Designing an antibody Fv against a DUF3240 protein

The target is a DUF3240 domain-containing protein from Stenotrophomonas pictorum: MMPRVRLCLTFPRSLEATISDVLIAAPGLPGFTLISVEGHGGDFVNASTAERVRGRMDQRVLWMLVDQEKHQQVLALLRATVVSNLVHWWLEPVLDGGQLA

The starting Fv, numbered sequentially along each chain: VH: QVQLVESGGGVVQPGRSLRLSCAASGFELKYFGMHWVRQAPGKGLEWVAVITDEGGKTSYIESVKGRFTISRDNSKNTLYLQMNSLRVEDTAVYYCALGHPAFGLGISNWGQGTLVTVSS VL: DVVMTQSPLSLAVTLGQPASISCRSTQSLLNSKGYYALNWFQQRPGQSPRRLIYKASKRASGVPDRFSGSESGTDFTLKISRVEAEDVGLYYCMQGLQVPPTFGQGTKVEIK

Co-folded model of the target and the binder:
Amino acid sequence: MMPRVRLCLTFPRSLEATISDVLIAAPGLPGFTLISVEGHGGDFVNASTAERVRGRMDQRVLWMLVDQEKHQQVLALLRATVVSNLVHWWLEPVLDGGQLA
Amino acid sequence: QVQLVESGGGVVQPGRSLRLSCAASGFELKYFGMHWVRQAPGKGLEWVAVITDEGGKTSYIESVKGRFTISRDNSKNTLYLQMNSLRVEDTAVYYCALGHPAFGLGISNWGQGTLVTVSS
Amino acid sequence: DVVMTQSPLSLAVTLGQPASISCRSTQSLLNSKGYYALNWFQQRPGQSPRRLIYKASKRASGVPDRFSGSESGTDFTLKISRVEAEDVGLYYCMQGLQVPPTFGQGTKVEIK
Repeated sequence: MMPRVRLCLTFPRSLEATISDVLIAAPGLPGFTLISVEGHGGDFVNASTAERVRGRMDQRVLWMLVDQEKHQQVLALLRATVVSNLVHWWLEPVLDGGQLA
Repeated sequence: QVQLVESGGGVVQPGRSLRLSCAASGFELKYFGMHWVRQAPGKGLEWVAVITDEGGKTSYIESVKGRFTISRDNSKNTLYLQMNSLRVEDTAVYYCALGHPAFGLGISNWGQGTLVTVSS
Repeated sequence: DVVMTQSPLSLAVTLGQPASISCRSTQSLLNSKGYYALNWFQQRPGQSPRRLIYKASKRASGVPDRFSGSESGTDFTLKISRVEAEDVGLYYCMQGLQVPPTFGQGTKVEIK
């Protein structure tokens, strides 16, 4: 039995459409949750003019609850389409979960 | 970085065989369908064959059916094309191409190509 | 088989001016997930193809924003807003809806 993990991604707003397109269209993946956030303290090389003026980055956090081995599939699918070192990912262990009903 | 590198091309006489390989790096090939696409000198792109991510289904362009076999070894991260009974009209640069499951039969990435010349 | 027809087959453009390439499908490319299974590829001289546009209108990662794609029914258009020297080469549309996947004939773009 594969332990479940939460796969988390962070990335700039500019990659939201590309990443979402892959994860929605690819067969056999669970749904995901997407949150708009502000990035602080980072490099502004890829920042928009508005982001440079504000001194913060418009970013996204994305979560998927997956069997541990399935995260490798998600990463492989994204790596084939996204050319960017601004996508960061990590896994968080999930102790227990399920549908309430 | 995702890379696909073809090898095994060369000059052969009609009726002979060649085996092409495509080595993938920077990602695991096992999650993708794979294509071979060819381009005859001075001509356009022509799709040749496709194989599913697990290798269970294959399809070929009619002109190569029974002569060409697409296969894969996911443990070696490698795609193959066995080309038998080669004909002059098979002369082309052969590209391996990544079939991304999010895009149907769409191609997301291409290799550098390997030249196959069939001449007497 | 789905036939893809490109026009023009050859296009000479002045540097800095726009270019437009059309591609027509013999049938609808709208798939069951609600997108058009139409790709555009660029092949620079001596190089392998690279993906420019997917889903008819979405730019692939790393593609300059001077490239855009659009669709109207079974008609698809690739536009380059200001042609640069590096844009010389062959451009292909491809349908990825059904086997066999099929390409247009290609459009050669040159600088006048």

All structures and binding changes here are computed predictions, and none has been checked by measurement.

Q: How would you characterise the impact of VH L98F on the bound state?

A: The predicted bound state is greatly destabilised. This CDR-H3 leucine only grazes target A80, and with phenylalanine the complex cannot be placed reliably. The ring may be too bulky for the base of the loop. The starting design remains the current lead.

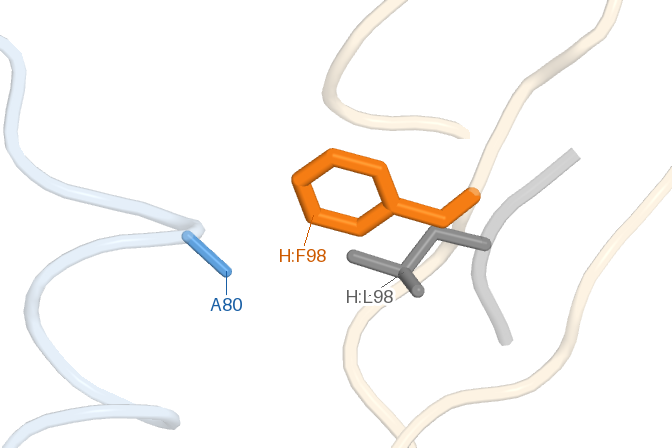
VH L98F near target A80, with the old side chain gray, the new one orange and the target blue. The close-ups each come from a single predicted structure, whose polar contacts are dashed; a bond that most other predictions lack is treated as absent in the text.

Q: Rate VH Y31F, H100W and F103M together: helps, hurts, or neutral?

A: The set hurts predicted binding badly and is dropped. VH Y31, in CDR-H1, rests against target Q72, Q73 and A76. In CDR-H3, H100 and F103 touch target T81, and H100 also hydrogen-bonds to the target's L77 backbone. No dependable pose remains. Tryptophan could crowd that bond, but we cannot single out one change.

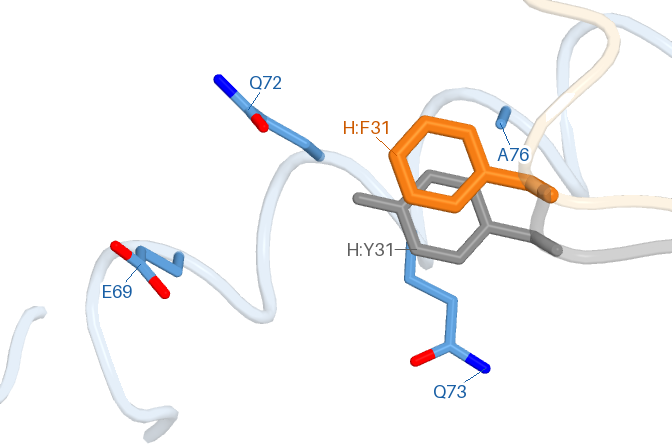
VH Y31F with target E69, Q72, Q73 and A76.

Q: Is binding impaired by VH D53E and A102L with VL K55Y?

A: Not at all; predicted binding is enhanced, and this becomes the current lead. VH A102 touched target V22, A25 and A26; leucine meets D21, V22 and T81, while VH P101 picks up target A25 and A26. VL position 55, in CDR-L2, trades a salt bridge with target D21 for packing against it. VH position 53 stays out of contact, and VH N109 loses a hydrogen bond to target A80. Fuller nonpolar packing plausibly helps, though the changes share the credit.

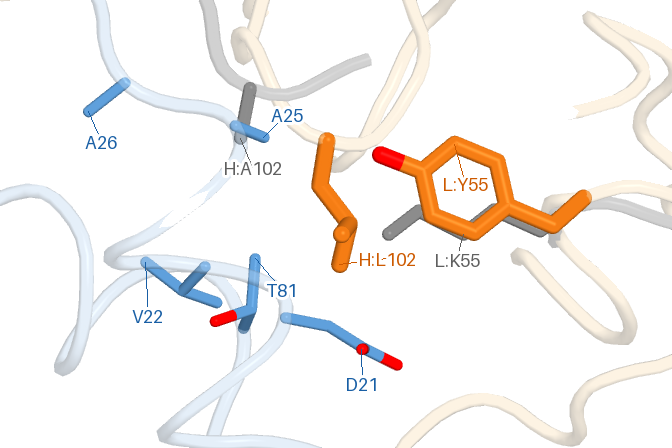
VH A102L and VL K55Y with target D21, V22, A25, A26 and T81.

Q: Does VH F32P sacrifice binding strength?

A: Yes, much of the predicted strength goes, so F32 stays. Its ring lies against A76, L77 and A80, a nonpolar patch on a target helix. Proline yields no credible complex, probably because it covers less of that patch and constrains the CDR-H1 backbone.

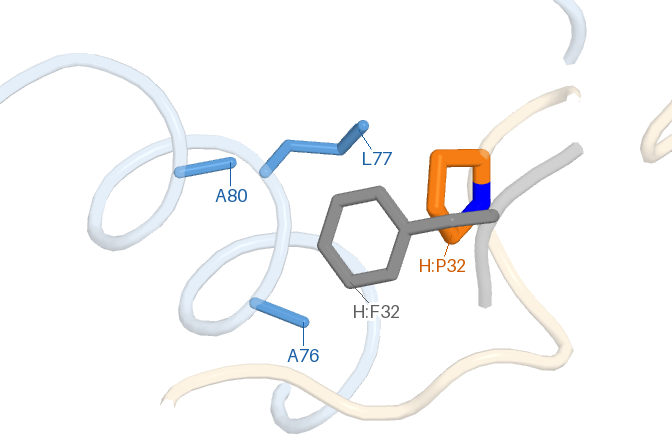
VH F32P with target A76, L77 and A80.

Q: What do VL Y55K and K58R do to the bound state?

A: It is essentially unaltered in the prediction, and the current lead stands. Lysine 55 regains its salt bridge to target D21, and arginine 58 keeps the one lysine made. VL K33 loses a hydrogen bond to the target's I24 backbone. A second positive partner for this aspartate seems to offer no net benefit.

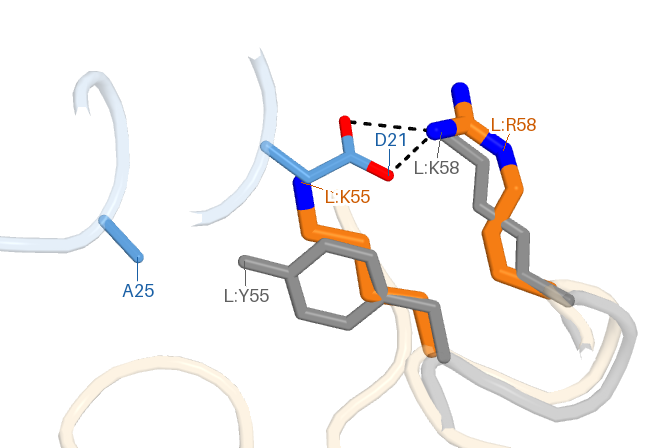
VL Y55K and K58R with target D21 and A25.

Q: Rate VH G99R with VL A60L: helps, hurts, or neutral?

A: The pair helps predicted binding and joins the current lead. VH position 99, in CDR-H3, has no lasting target contact before or after. VL position 60, in CDR-L2, goes from none to brushing target T81, while VL S61 loses its hydrogen bond to the target's V83 backbone. These contacts do not explain the gain.

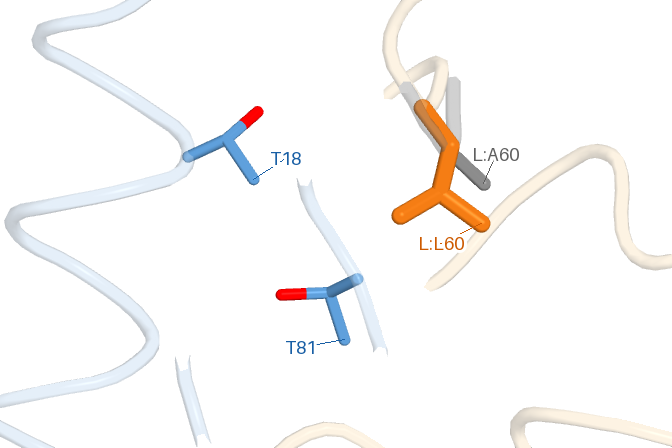
VL A60L with target T18 and T81.

Q: Is binding impaired by VH L98I and H100M with VL Y54M?

A: Yes, severely in the prediction, and we keep none of them. VH L98 was skimming target A80, and VH H100 lay against target V22, L77 and T81, bonded to the L77 backbone. VL Y54, a framework residue, hydrogen-bonded to target D21. The variant finds no trustworthy pose. Methionine side chains cannot donate either bond, which may be the reason.

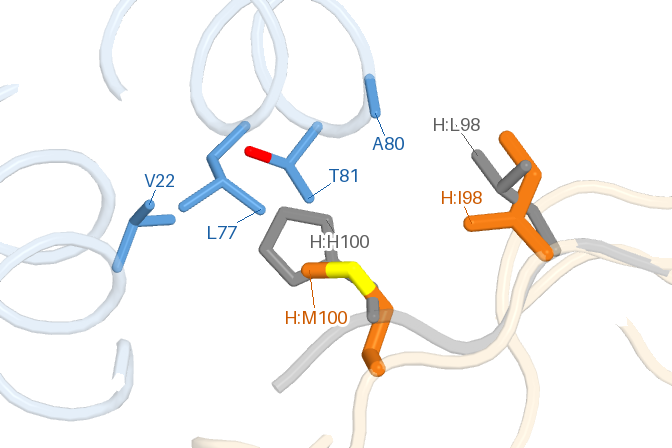
VH H100M and L98I laid onto the earlier pose, with target V22, L77, A80 and T81.

Q: Do VH F32V and P101V with VL K33V sacrifice binding strength?

A: Yes, predicted strength falls steeply, and the set is discarded. VH F32 covered target A76, L77 and A80, and VH P101 nestled against target A25, A26, P27 and L77. VL K33, in CDR-L1, bonded to the target's I24 backbone. The new complex is too uncertain to read. Valine lacks the ring's breadth, proline's rigidity and lysine's amine, and any of these might matter.

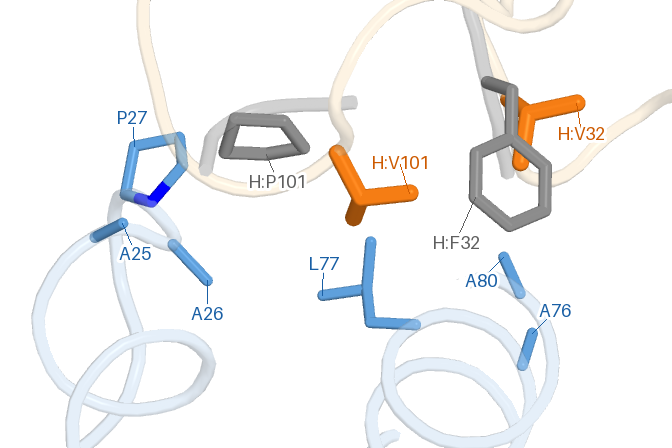
VH P101V and F32V laid onto the earlier pose, with target A25, A26, P27, A76, L77 and A80.

Q: How does VL Y54L affect the bound state?

A: The modelled bound state is strongly destabilised, so tyrosine stays. It both leans against target D21 and hydrogen-bonds to it, whereas leucine gives no convincing pose. This single change suggests that hydrophobic bulk is insufficient here: the hydroxyl, the ring or both seem necessary.

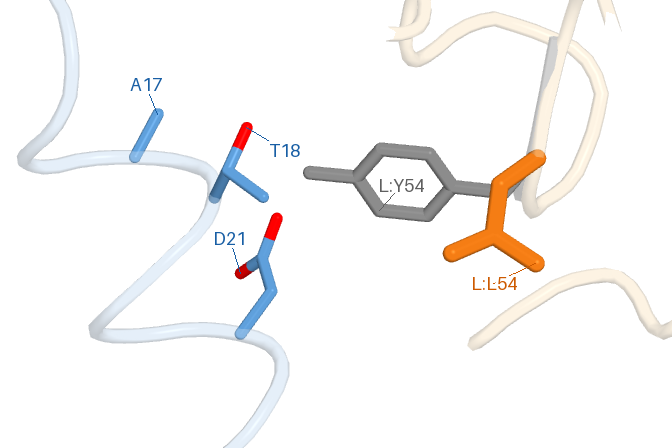
VL Y54L laid onto the earlier pose, with target A17, T18 and D21.

Q: Does VH L105V help, hurt, or make no difference?

A: It helps predicted binding and enters the current lead. Neither residue at this CDR-H3 position holds a target contact, though VH V2 regains its touch on target R79. The smaller side chain may let the loop settle better, but the contacts offer little explanation.

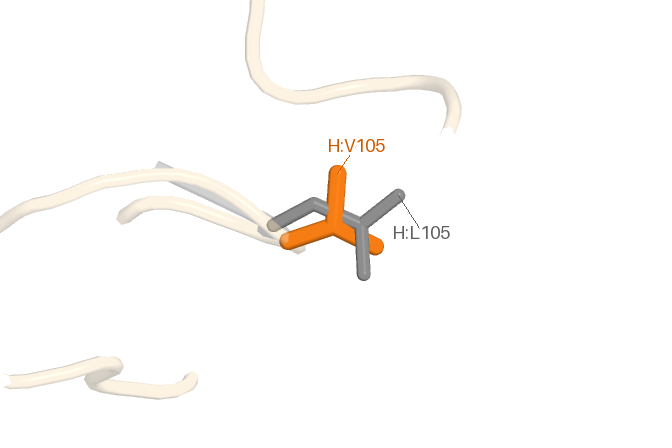
VH L105V, with no target residue close enough to draw.

Q: Is binding impaired by VL K58R alone?

A: No, predicted binding is preserved, and the current lead keeps lysine. Arginine maintains the salt bridge to target D21 and adds some packing against it. Apparently either positive side chain will do.

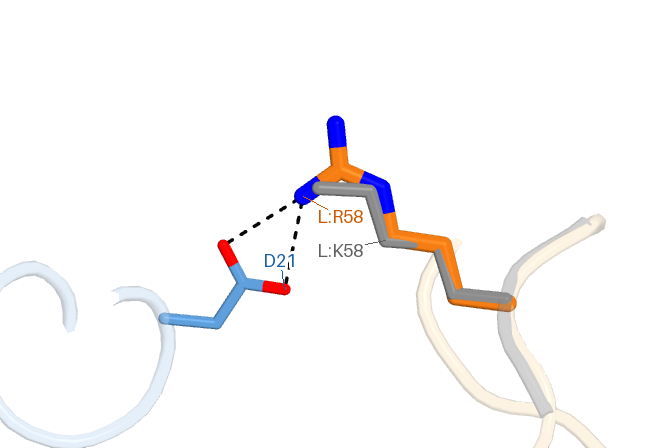
VL K58R with target D21.

Q: Do VL A37F, Y55K and L60A sacrifice binding strength?

A: Yes, predicted strength drops, and they are set aside. VL positions 37 and 60 have no stable target contact either way, and lysine 55 swaps packing for a salt bridge with target D21. VH L102 takes over target A25 from VH P101, while VL K33 and R51 lose hydrogen bonds to the backbone of target I24 and A80, respectively. Since Y55K was tolerated earlier, suspicion leans toward the other two changes.

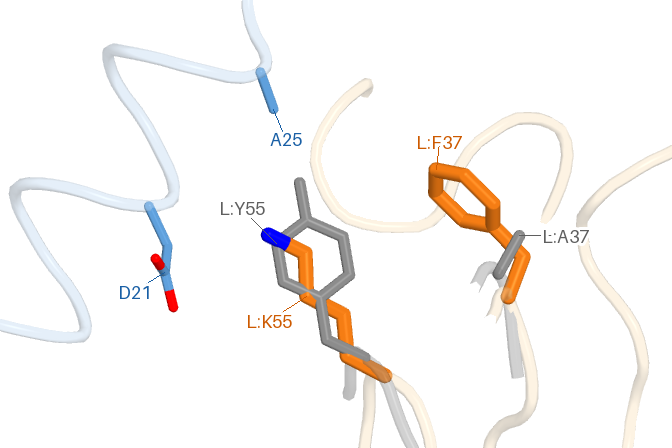
VL Y55K and A37F with target D21 and A25.

Q: How would you characterise the impact of VH L102F on the bound state?

A: The computed bound state is greatly destabilised, and leucine is retained. Phenylalanine keeps target D21 and V22 and adds A25, and VH F103 gains target T81. However, VH H100 loses target V22, and VH P101 loses target A25 and A26. The larger ring seems to win its contact by displacing its neighbours.

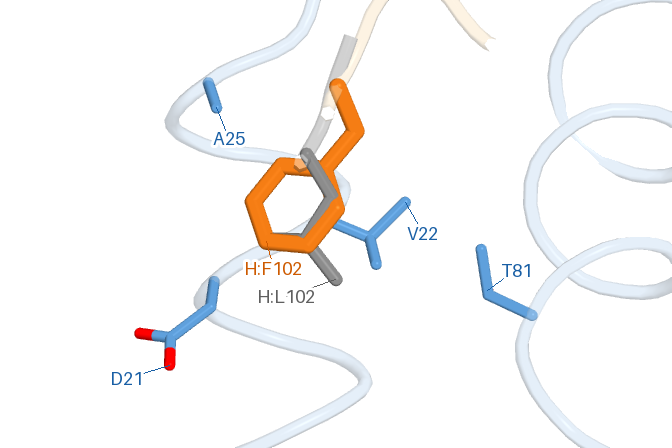
VH L102F with target D21, V22, A25 and T81.

Q: Rate VL P101V: helps, hurts, or neutral?

A: It is neutral for predicted binding and is not adopted. This CDR-L3 position makes no persistent target contact with either residue, which probably explains its tolerance. VH V2 slips off target R79 at no evident cost.

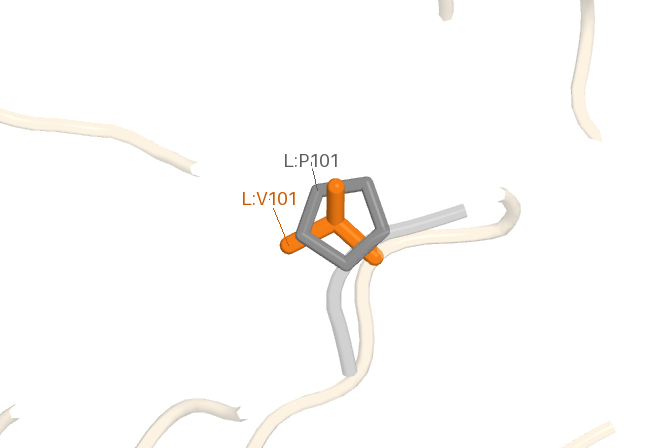
VL P101V, with no target residue close enough to draw.

Q: Is binding impaired by VH Y31L, L102K and N109Y?

A: Yes, predicted binding is heavily impaired, and the current lead is unchanged. VH Y31 was hydrogen-bonded to target Q72, VH N109 was again bonded to the target's A80 backbone, and VH L102 sat against target D21 and V22. No reliable arrangement emerges. Lysine might look suited to the aspartate, but it also puts a charge beside the valine. Losing the hydrogen bonds could equally be responsible.

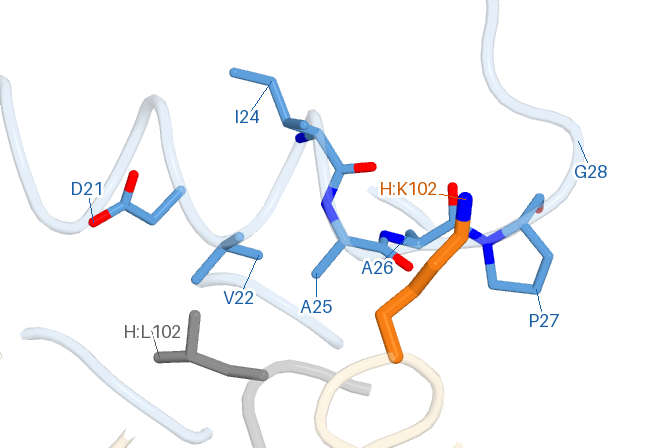
VH L102K laid onto the earlier pose, with target D21, V22 and I24 through G28.

Q: Do VH Y31F and N109F with VL Y55F sacrifice binding strength?

A: Yes, predicted strength declines, and they are not kept. VH F31 still touches target Q72, Q73 and A76 but cannot hydrogen-bond to Q72. VH F109 loses the bond to target A80, and VL R51 loses one to the target's T81 backbone. VL F55 meets target D21 as tyrosine did. With the ring contacts intact, the missing hydrogen bonds are the likely cost.

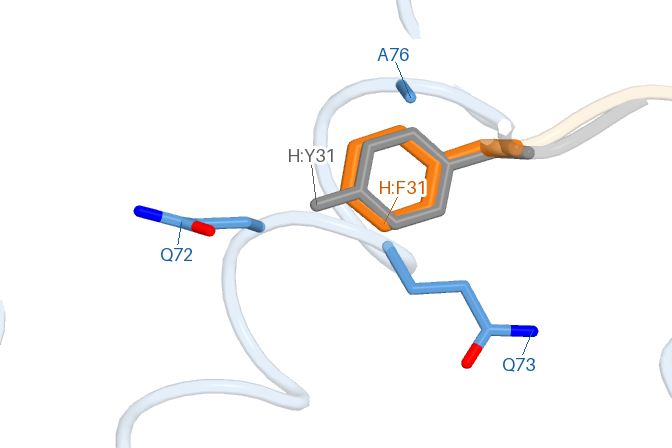
VH Y31F with target Q72, Q73 and A76.

The best design overall carries VH D53E, G99R, A102L and L105V with VL K55Y and A60L. It has a confidently modelled interface and is predicted to bind far better than the start.

Its sequence is: VH: QVQLVESGGGVVQPGRSLRLSCAASGFELKYFGMHWVRQAPGKGLEWVAVITEEGGKTSYIESVKGRFTISRDNSKNTLYLQMNSLRVEDTAVYYCALRHPLFGVGISNWGQGTLVTVSS VL: DVVMTQSPLSLAVTLGQPASISCRSTQSLLNSKGYYALNWFQQRPGQSPRRLIYYASKRLSGVPDRFSGSESGTDFTLKISRVEAEDVGLYYCMQGLQVPPTFGQGTKVEIK

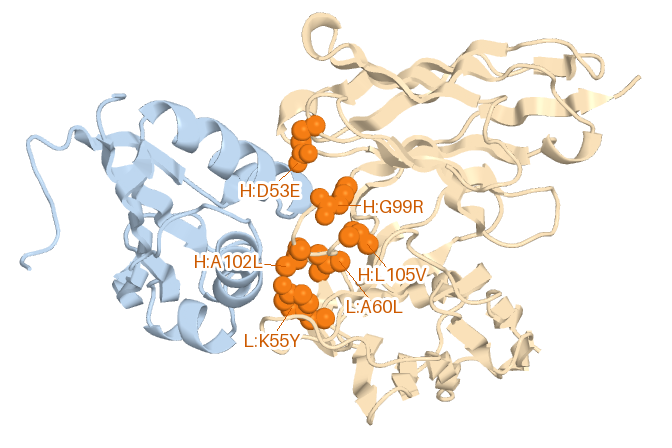
The final complex, with the target pale blue, the binder pale orange and side chains that differ from the start as orange spheres.

So what does this target want? The predictions favor nonpolar cover across its two helices and the adjoining loop: an aromatic ring at VH 32 against target A76, L77 and A80, proline at VH 101 against target A25 to P27, and leucine at VH 102 against target D21 and V22. Around target D21, they favor tyrosine at VL 54 and a positive charge at VL 58, while VL 55 appears to accept tyrosine or lysine.

They also favor keeping the hydrogen bonds from VH Y31 to target Q72, and from VH H100, VH N109, VL K33 and VL R51 to the target backbone, although none was tested in isolation. Away from direct contact, valine is preferred to leucine at VH 105. The changes to avoid, on these predictions, are phenylalanine at VH 98 or 102, proline at VH 32, leucine at VL 54, and sets that strip out several hydrogen-bonding groups at once.